# Antibody Fv mutations against Yaf9

The target is Protein AF-9 homolog (Yaf9) from Schizosaccharomyces pombe.

Target sequence: MAPNTRVSKCQISRPILVGNDAKPLTKEEKEKAPTDHTHTWRIFVEGVDGEDISKWVRKVVFKLHDTYNNPTRTIESPPFEVIETGWGEFDIMVRIFFAPEAHEKALTFYHHLKLHPYGPRMEEMKASGGLVESVQYEEIVFNEPFEYTYKLLSQNPIGDGHGLAVESEPDHPFSQQLEQDEADKLDFAIQEVKKTIEMYKQQVQSLQGQKSSTPVE

Starting Fv, numbered sequentially along each chain: VH: QVQLVQSGAEVKKPGASVKVSCKASGYTFTSYYMNWVRQAPGQGLEWIGVINPSRGSTWLDQKFKDRVTITVDKSTSTAYMELSSLRSEDTAVYYCARSGYVIRVGGDYFDYWGQGTLVTVSS VL: EIVLTQSPATLSLSPGERATLSCRASQSVEYSGYSYMNWFQQKPGQPPKLLIHDASNRATGVPSRFSGSGSGTDFTLTISSLEPEDFAVYFCQQYSDWPYTFGGGTKVEIK

Here is the predicted structure of the unmutated complex.
């Protein structure tokens, strides 16, 4: 392939997780936080199953509510996250930038920050001491990527056919095959989210001085 | 053959709410972002916010945050924008506009627009 | 937020003449060779119509007399030879940062 050319009739995808977790501030944490803050929270972009996305993600920009100092947060190395305290739920823009050599425009996700128990799992979150998680599984689709990106992603495949190159349709750069695969990956991502909640639940118990010094898992 | 058809014009009093609908056809509704943009009479365009119809996640311009709600009904391929606590300066034509794929690397540009819905706020 | 300043506010020309419309951004809208700048045409009583995306790419069905150029903060829409249907208002729009913003418009009118 010639340098700076796109690979014809090719789509490659990579799964990521975009979301937040949150918990109420402990008494000790509240003493160090602004007086009206009630929660600590973390907005993030990360790979599925521990995949290192920094190989193809150059930086992530998180745009926070205007009330935060320097509300545009640029994270240029993993972990791609922002940790803050606050009191309210608001929308966060998450923009993912790729290497200049990829010649790809940035990709944007919109995330509503969740601090309070919600949805079908509300009672489970309340029982965990207010540990909250709101995480979306996303597929980043590179349509006819430049040789740089094609080689990088082809040399770093992910399991069970996720992210394999497929033939693209000219009028629909996202294939039906990739859409069907997304549903299966959502089920997997949901299970990973449940594991994360259980881990935070154990942390809360440990911080409260309970004798749970090792995870029950 | 992409079409975005909006609900009809509305006349409202200050303090009321309005809910504008935008019914999509000719494409897979959940695969593209849906935006709301307004234009006051004789003025320029103002972006209000965006929704991912597949996930329901939104981003709203901070100047509208407490007054605007953007939602979708996937079963009818319809997006909604509700603006509450109306003021006279909210008098405008409200547009829905489709933009980029929700999961594809690419541009976020408004290629198809609804016909617009005039909302008039007067005493 | 990124302010887009369009000039001139009004451009009075005759059919067949060349129109040159300017848009300046308050900060760069460029990353990795891409300019996050679009151009729209709007006629009275109609929604905006996309003409140019990403500074220089004509949207589907847009005649070749329309062209876009520029990078960084300075952008230009050119209509090489005005047709009667081209007398309208033209807006630039950036999507580099949130909120998305539009320029104030340039009205191209018959002299």
């Amino acid at each position: 392939m010639a340098p700076n050319t796109r690979v014809s009739k090719c789509q490659i995808s990579r799964p990521i997780l975009v979301g937040n977790d949150a918990k109420p501030l402990t008494k000790e944490e509240k003493e160090k936080a602004p007086t009206d803050h009630t929660h600590t929270w973390r907005i993030f972009v990360e790979g599925v199953d521990g995949e290192d996305i920094s190989k193809w993600v150059r930086k992530v920009v998180f745009k926070l509510h205007d009330t935060y100092n320097n509300p545009t947060r640029t994270i240029e190395s993993p972990p791609f996250e922002v940790i803050e305290t606050g009191w309210g739920e608001f929308d966060i823009m998450v923009r993912i930038f790729f290497a200049p050599e990829a010649h790809e425009k940035a990709l944007t996700f919109y995330h509503h920050l969740k601090l309070h128990p919600y949805g079908p799992r509300m009672e489970e979150m309340k029982a965990s001491g207010g540990l909250v998680e709101s995480v979306q599984y996303e597929e980043i689709v590179f349509n006819e990527p430049f040789e740089y990106t094609y080689k990088l992603l082809s040399q770093n495949p992910i399991g069970d056919g996720h992210g394999l190159a497929v033939e693209s349709e000219p009028d629909h750069p996202f294939s039906q095959q990739l859409e069907q695969d997304e549903a299966d990956k959502l089920d997997f991502a949901i299970q990973e989210v449940k594991k994360t909640i259980e881990m935070y639940k154990q942390q809360v118990q440990s911080l409260q001085g309970q004798k749970s010094s090792t995870p029950v898992e | 053959q992409v079409q975005l058809v909006q609900s009809g014009a509305e006349v409202k009093k200050p303090g009321a709410s309005v809910k504008v609908s935008c019914k999509a056809s000719g494409y897979t509704f959940t695969s593209y972002y849906m935006n709301w943009v307004r234009q006051a009479p004789g003025q320029g365009l103002e972006w209000i916010g965006v929704i991912n119809p597949s996930r329901g996640s939104t981003w709203l311009d901070q100047k509208f945050k407490d007054r605007v709600t953007i939602t979708v009904d996937k079963s009818t391929s319809t997006a909604y924008m509700e603006l509450s606590s109306l003021r006279s300066e909210d008098t405008a034509v409200y547009y829905c506009a489709r933009s980029g794929y929700v999961i594809r690397v690419g541009g976020d540009y408004f290629d198809y627009w609804g016909q617009g819905t005039l909302v008039t706020v007067s005493s | 937020e990124i302010v887009l300043t369009q000039s001139p506010a009004t451009l009075s020309l005759s059919p067949g003449e060349r129109a040159t419309l300017s848009c300046r951004a308050s900060q760069s809208v460029e990353y990795s060779g891409y300019s996050y700048m679009n151009w729209f045409q709007q006629k009275p009583g109609q929604p905006p119509k996309l003409l140019i995306h990403d500074a220089s790419n004509r949207a589907t069905g847009v005649p070749s007399r329309f062209s876009g150029s520029g990078s960084g903060t300075d952008f230009t829409l050119t209509i090489s030879s005005l047709e009667p249907e081209d007398f309208a208002v033209y807006f630039c729009q950036q999507y580099s940062d949130w909120p998305y913003t539009f320029g104030g418009g340039t009205k191209v009118e018959i002299k």

All structures here are computed, so every effect on binding is a prediction rather than a measurement.

1. Heavy-chain I103Q and V105T alter two CDR-H3 residues that hydrogen-bond backbone to backbone with target Val141. Ile103 also touches target Glu139, and Val105 sits against target Phe98, Glu104 and Phe142. The pair is expected to leave affinity about unchanged, and the starting design remains the reference. The backbone pairing survives, while Gln103 and Thr105 add hydrogen bonds to target Glu138 and Glu104, respectively. These may only repay the cost of taking polar groups out of water.

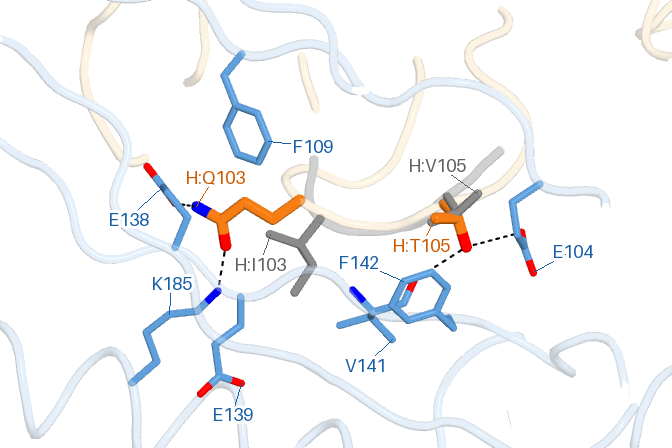
Heavy-chain I103Q and V105T near target Glu104, Glu138 and Val141, with old side chains gray, new ones orange and target residues blue. Throughout, dashed lines are the polar contacts of just the one model drawn; the text counts only contacts that most of the models share.

2. Heavy-chain R104T replaces an arginine touching target Asn143. Light-chain Y34W replaces a CDR-L1 tyrosine that lies along target His103, Glu104 and Lys105 and hydrogen-bonds to target Arg6 and the His103 backbone. Set against the reference, this candidate has far superior predicted binding and takes its place. Thr104 rests on target Val141, and Trp34 keeps the packing without the hydrogen bonds. A beta-branched threonine may suit the strand-like pairing, but neither mutation is tested alone.

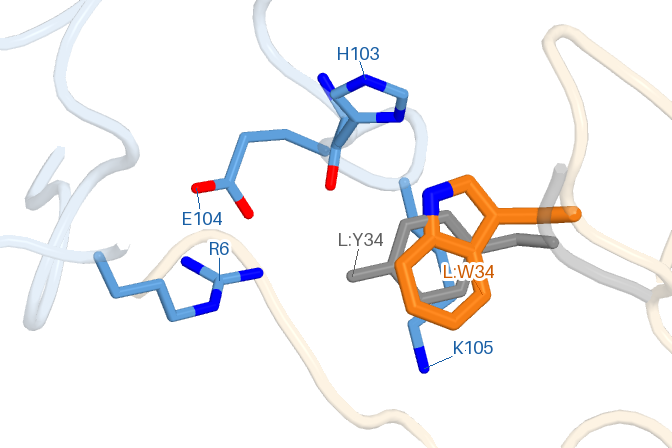
Light-chain Y34W with target Arg6, His103, Glu104 and Lys105.

3. Heavy-chain V102T and G107S change residues that graze target Phe109 and Lys105, respectively, and light-chain S32N changes one with no stable contact. The candidate likely loses heavily to the reference on binding and is dropped. Ser107 hydrogen-bonds to target Lys105 and Asn32 to the target Phe98 backbone, but the pose shifts and heavy-chain Tyr33 leaves target Thr108 and Tyr110. That loss may outweigh the new bonds.

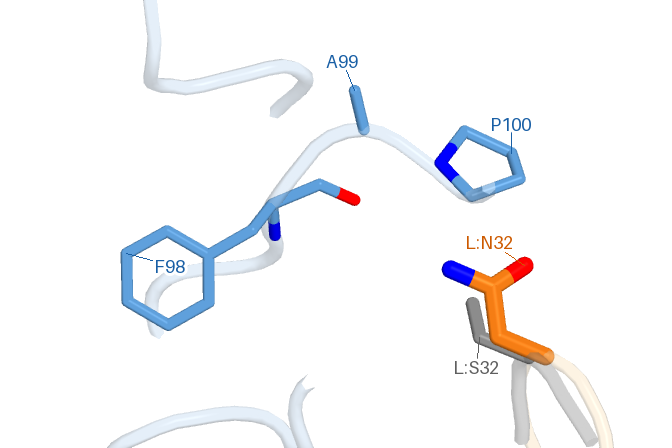
Light-chain S32N with target Phe98, Ala99 and Pro100.

4. Light-chain W98M replaces a CDR-L3 tryptophan that contacts target Met93, Arg95, Thr108 and Tyr110 and hydrogen-bonds to the last. The candidate is expected to roughly equal the reference in binding and is not kept. In a shifted pose, Met98 retains the backbone bond to target Lys63 and still covers Met93 and Tyr110. A flexible hydrophobic side chain may suffice, though new heavy-chain contacts with target Lys195 could be compensating.

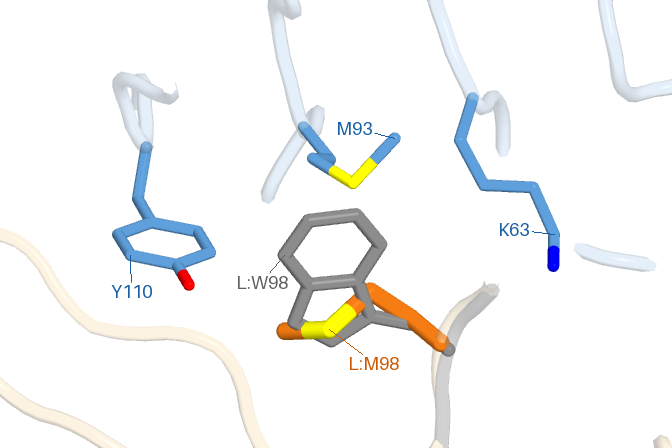
Light-chain W98M near target Lys63, Met93 and Tyr110, with the old binder superimposed on the new pose.

5. Heavy-chain G107S and light-chain S32N return as a pair, replacing the glycine that grazes target Lys105 and the unengaged serine. They are expected to lower affinity, so the reference stands. Asn32 again reaches the target Phe98 backbone, but heavy-chain Thr104 loses target Val141 and light-chain Trp34 loses target Glu104, which may explain the decline. Candidate 3 fares worse still, suggesting that V102T adds a penalty in this background.

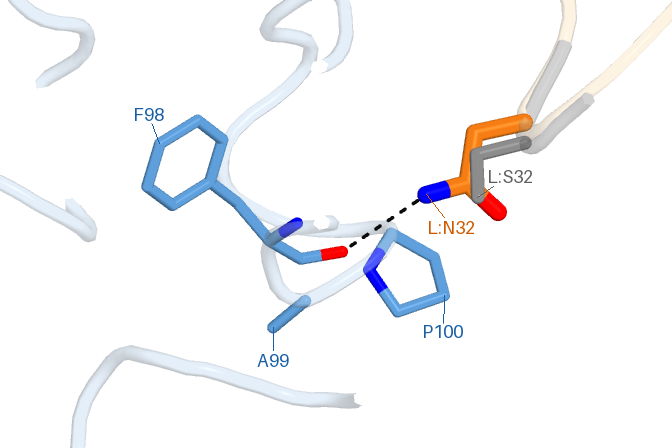
Light-chain S32N beside target Phe98 through Pro100.

6. Heavy-chain Q62R changes a framework glutamine at the fringe of target His65 and Asp66, and comes with heavy-chain G107S near target Lys105. Predicted binding is essentially indistinguishable from that of the reference, which stays. Arg62 forms a salt bridge with target Asp66 and a hydrogen bond with His65. Losses elsewhere, including the contact between heavy-chain Trp59 and target Asp91, may cancel the benefit.

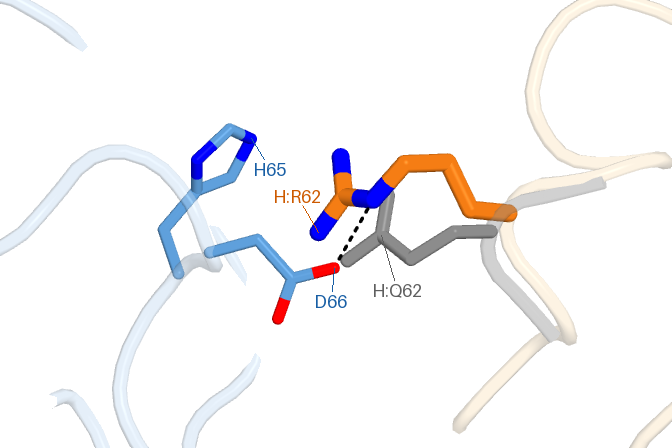
Heavy-chain Q62R with target His65 and Asp66.

7. Heavy-chain S99G and V102T replace a CDR-H3 serine with no stable contact and the valine that brushes target Phe109. Against the reference, the pair likely loses on binding by a wide margin and is set aside. Neither new residue gains a contact, while heavy-chain Ile103 and Thr104 stop packing against target Val141. An altered loop shape is a plausible cause.

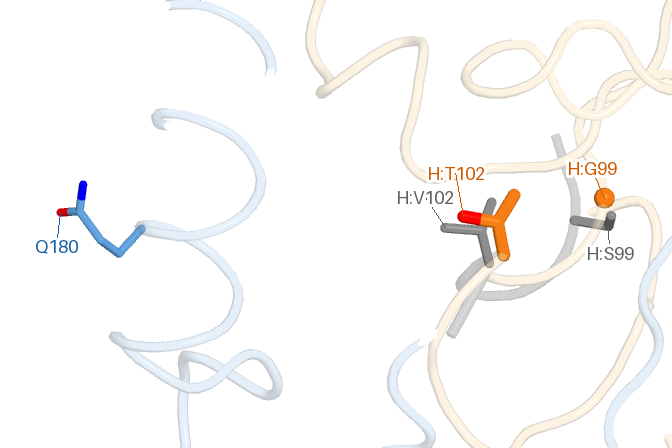
Heavy-chain S99G and V102T with target Gln180.

8. Heavy-chain G107S, near target Lys105, joins light-chain G33D and W34Y. Gly33 has no regular partner, and Trp34 lies along target His103 through Lys105. The candidate is expected to surpass the reference in binding, and all three mutations carry forward. Asp33 hydrogen-bonds to target His103, the restored Tyr34 regains its bond to that residue's backbone, and Ser107 stays peripheral. Better polar pairing around the histidine may explain the gain. Since Trp34 proves dispensable here, R104T is the only part of candidate 2 that remains.

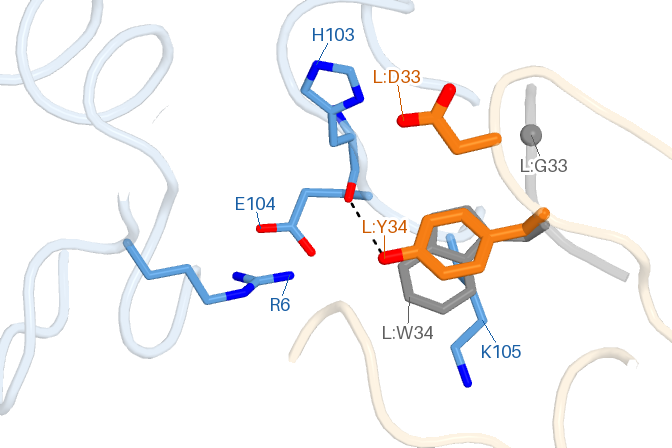
Light-chain G33D and W34Y with target Arg6 and His103 through Lys105.

9. Heavy-chain S57W and S107W enlarge serines that touch target Tyr110 and graze target Lys105, respectively. Light-chain D33F replaces the aspartate bonded to target His103, and light-chain W98Q the ring against target Met93, Arg95, Thr108 and Tyr110. Together they are expected to lower affinity sharply, and none is kept. The new aromatics all find target surface, but Phe33 cannot make the aspartate's hydrogen bond, and Gln98 loses target Arg95 and Thr108. Methionine gives up those same contacts in candidate 4 without evident cost, so glutamine's polarity or the other mutations are likelier causes.

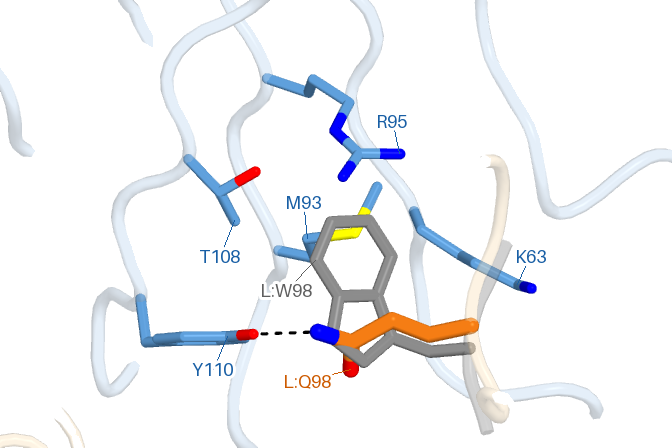
Light-chain W98Q with target Lys63, Met93, Arg95, Thr108 and Tyr110.

10. Light-chain Y31L, S32L, S96N and D97Q span two loops. Tyr31 lies against target Lys59 and Phe97 and bonds to the Phe98 backbone, while Ser32 touches target Pro100. The Ser96 backbone bonds to target Arg95, and Asp97 forms a salt bridge with target Lys63. Modelled binding is far inferior to that of the reference, which stays. No reliable pose emerges, so the new contacts are unknown. Removing an aromatic ring, its hydroxyl and a complementary charge together may be too costly.

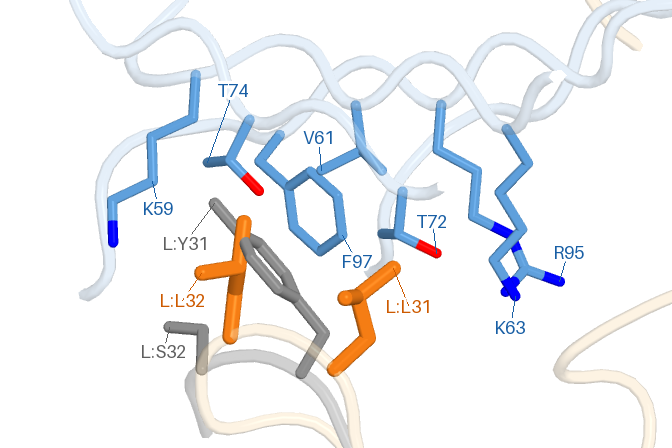
Light-chain Y31L and S32L with target Lys59, Lys63, Arg95 and Phe97, the old binder overlaid on the new pose.

11. Heavy-chain Q62R, S99G and G100E come with light-chain S32N. In the reference, Gln62 hydrogen-bonds to target His65, Ser99 and Gly100 have no stable contacts, and Ser32 touches target Pro100. The candidate likely wins on binding and becomes the reference. Arg62 pairs with target Asp66 and Asn32 bonds to the target Phe98 backbone, while Gly99 and Glu100 stay unengaged. Both new interactions also occur in candidates that tie or lose, so the gain may depend on the combination or on an indirect effect of Glu100.

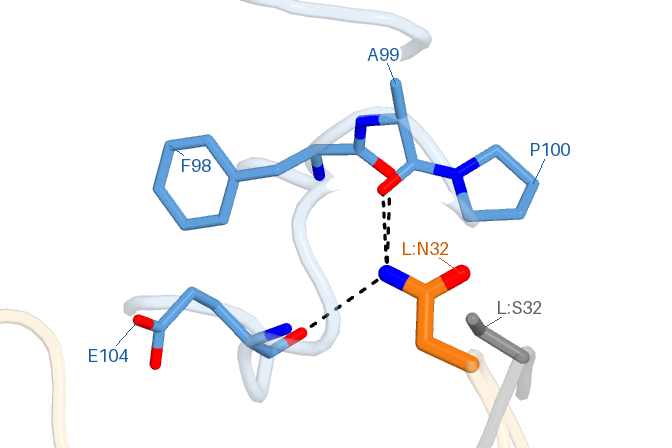
Light-chain S32N with target Phe98, Ala99, Pro100 and Glu104.

12. Heavy-chain S31F replaces a CDR-H1 serine that has no consistent target contact. The candidate is expected to fall far short of the reference in binding and is discarded. Phe31 reaches target Phe174, but heavy-chain Arg55 and light-chain Tyr31 lose their bonds to the backbones of target Tyr137 and Phe98, respectively. Accommodating the ring at the rim may strain the established interface.

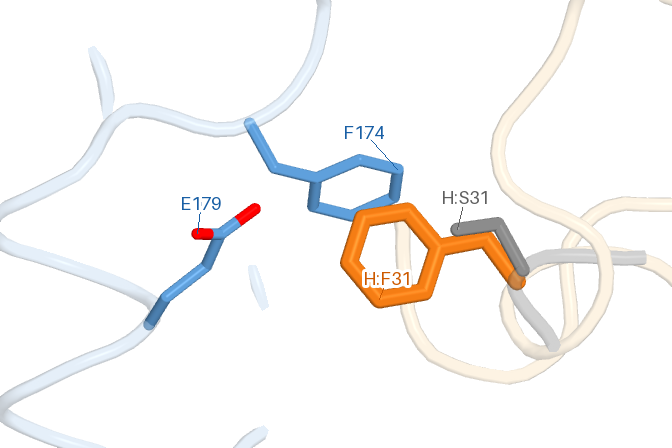
Heavy-chain S31F with target Phe174 and Glu179.

13. Heavy-chain V102T changes a valine skimming target Leu107 through Phe109, while light-chain M37L and N38A change residues without stable target contacts. They are expected to leave affinity largely intact, and the reference is unchanged. All three positions stay as peripheral as before. The contacts do not explain why Thr102 is tolerated here after appearing in two large losses.

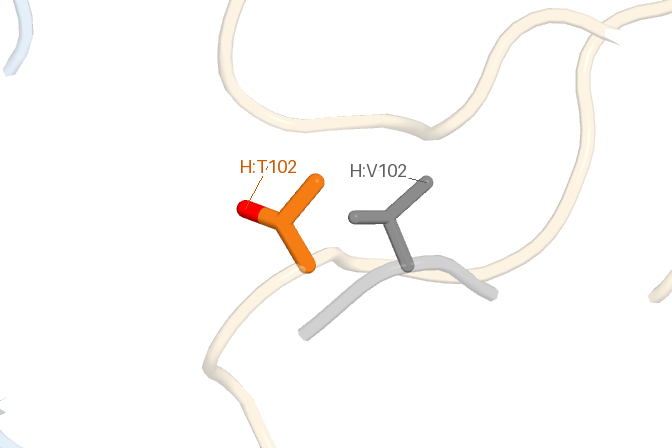
Heavy-chain V102T, with no target residue close enough to draw.

14. Heavy-chain T30D puts a charge at a CDR-H1 position with no regular target partner. Compared with the reference, its computed binding is about the same, and it is not adopted. Asp30 also finds no partner, which may be why the charge matters little despite some exchange of contacts elsewhere.

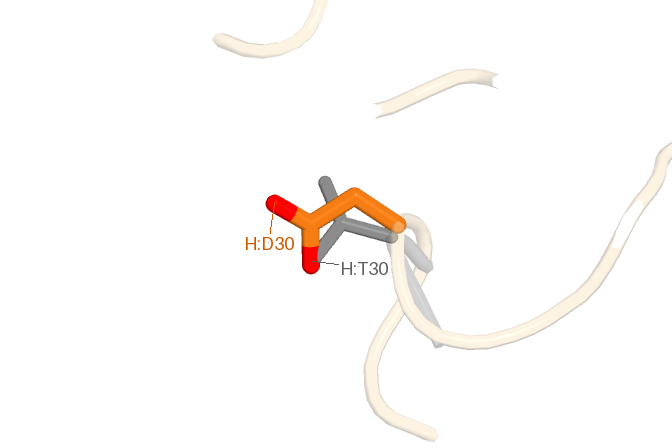
Heavy-chain T30D, with the old binder overlaid on the new pose and no target residue in drawing range.

Candidate 11 is the best design overall and is predicted to bind far better than the start. It carries heavy-chain Q62R, S99G, G100E, R104T and G107S, plus light-chain S32N and G33D.

Final sequence: VH: QVQLVQSGAEVKKPGASVKVSCKASGYTFTSYYMNWVRQAPGQGLEWIGVINPSRGSTWLDRKFKDRVTITVDKSTSTAYMELSSLRSEDTAVYYCARGEYVITVGSDYFDYWGQGTLVTVSS VL: EIVLTQSPATLSLSPGERATLSCRASQSVEYNDYSYMNWFQQKPGQPPKLLIHDASNRATGVPSRFSGSGSGTDFTLTISSLEPEDFAVYFCQQYSDWPYTFGGGTKVEIK

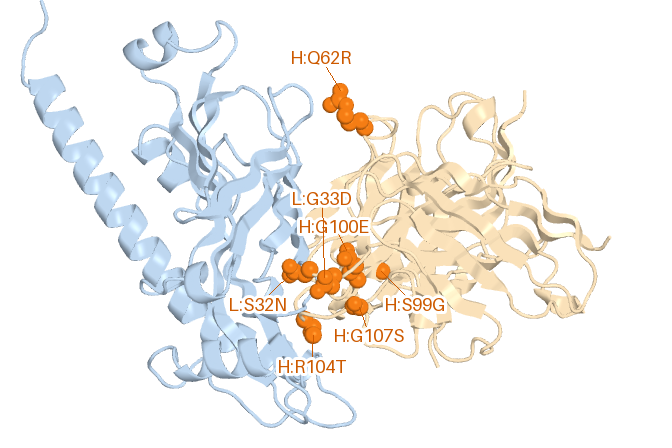
The final complex, with the target pale blue, the binder pale orange and side chains that differ from the start as orange spheres.

The predictions favor a binder that surrounds target Tyr110 and Met93 with aromatic or hydrophobic side chains: heavy-chain Tyr33, Val50 and Trp59, and light-chain Trp98, where methionine is tolerated. Heavy-chain positions 103 and 105 pair with target Val141 through the backbone and accept the polar replacements tried, with threonine between them in the favored designs. Light-chain Tyr31 covers target Phe97, and aromatics at light-chain 34 and 36 cover target His103 through Lys105.

Complementary charges complete the modelled interface. Light-chain Asp54 and Asp97 meet target Lys105 and Lys63, and heavy-chain Arg55 and Arg62 meet target Glu138 and Asp66. Small polar residues at light-chain 32 and 33 are favored only as parts of combinations.

The predictions disfavor phenylalanine at heavy-chain 31, the set that adds several bulky aromatics alongside light-chain W98Q, and the set that removes light-chain Tyr31 and Asp97. Heavy-chain V102T appears in no improved candidate. Added contacts often come with losses elsewhere, so the predictions favor preserving the existing interface over simply extending it.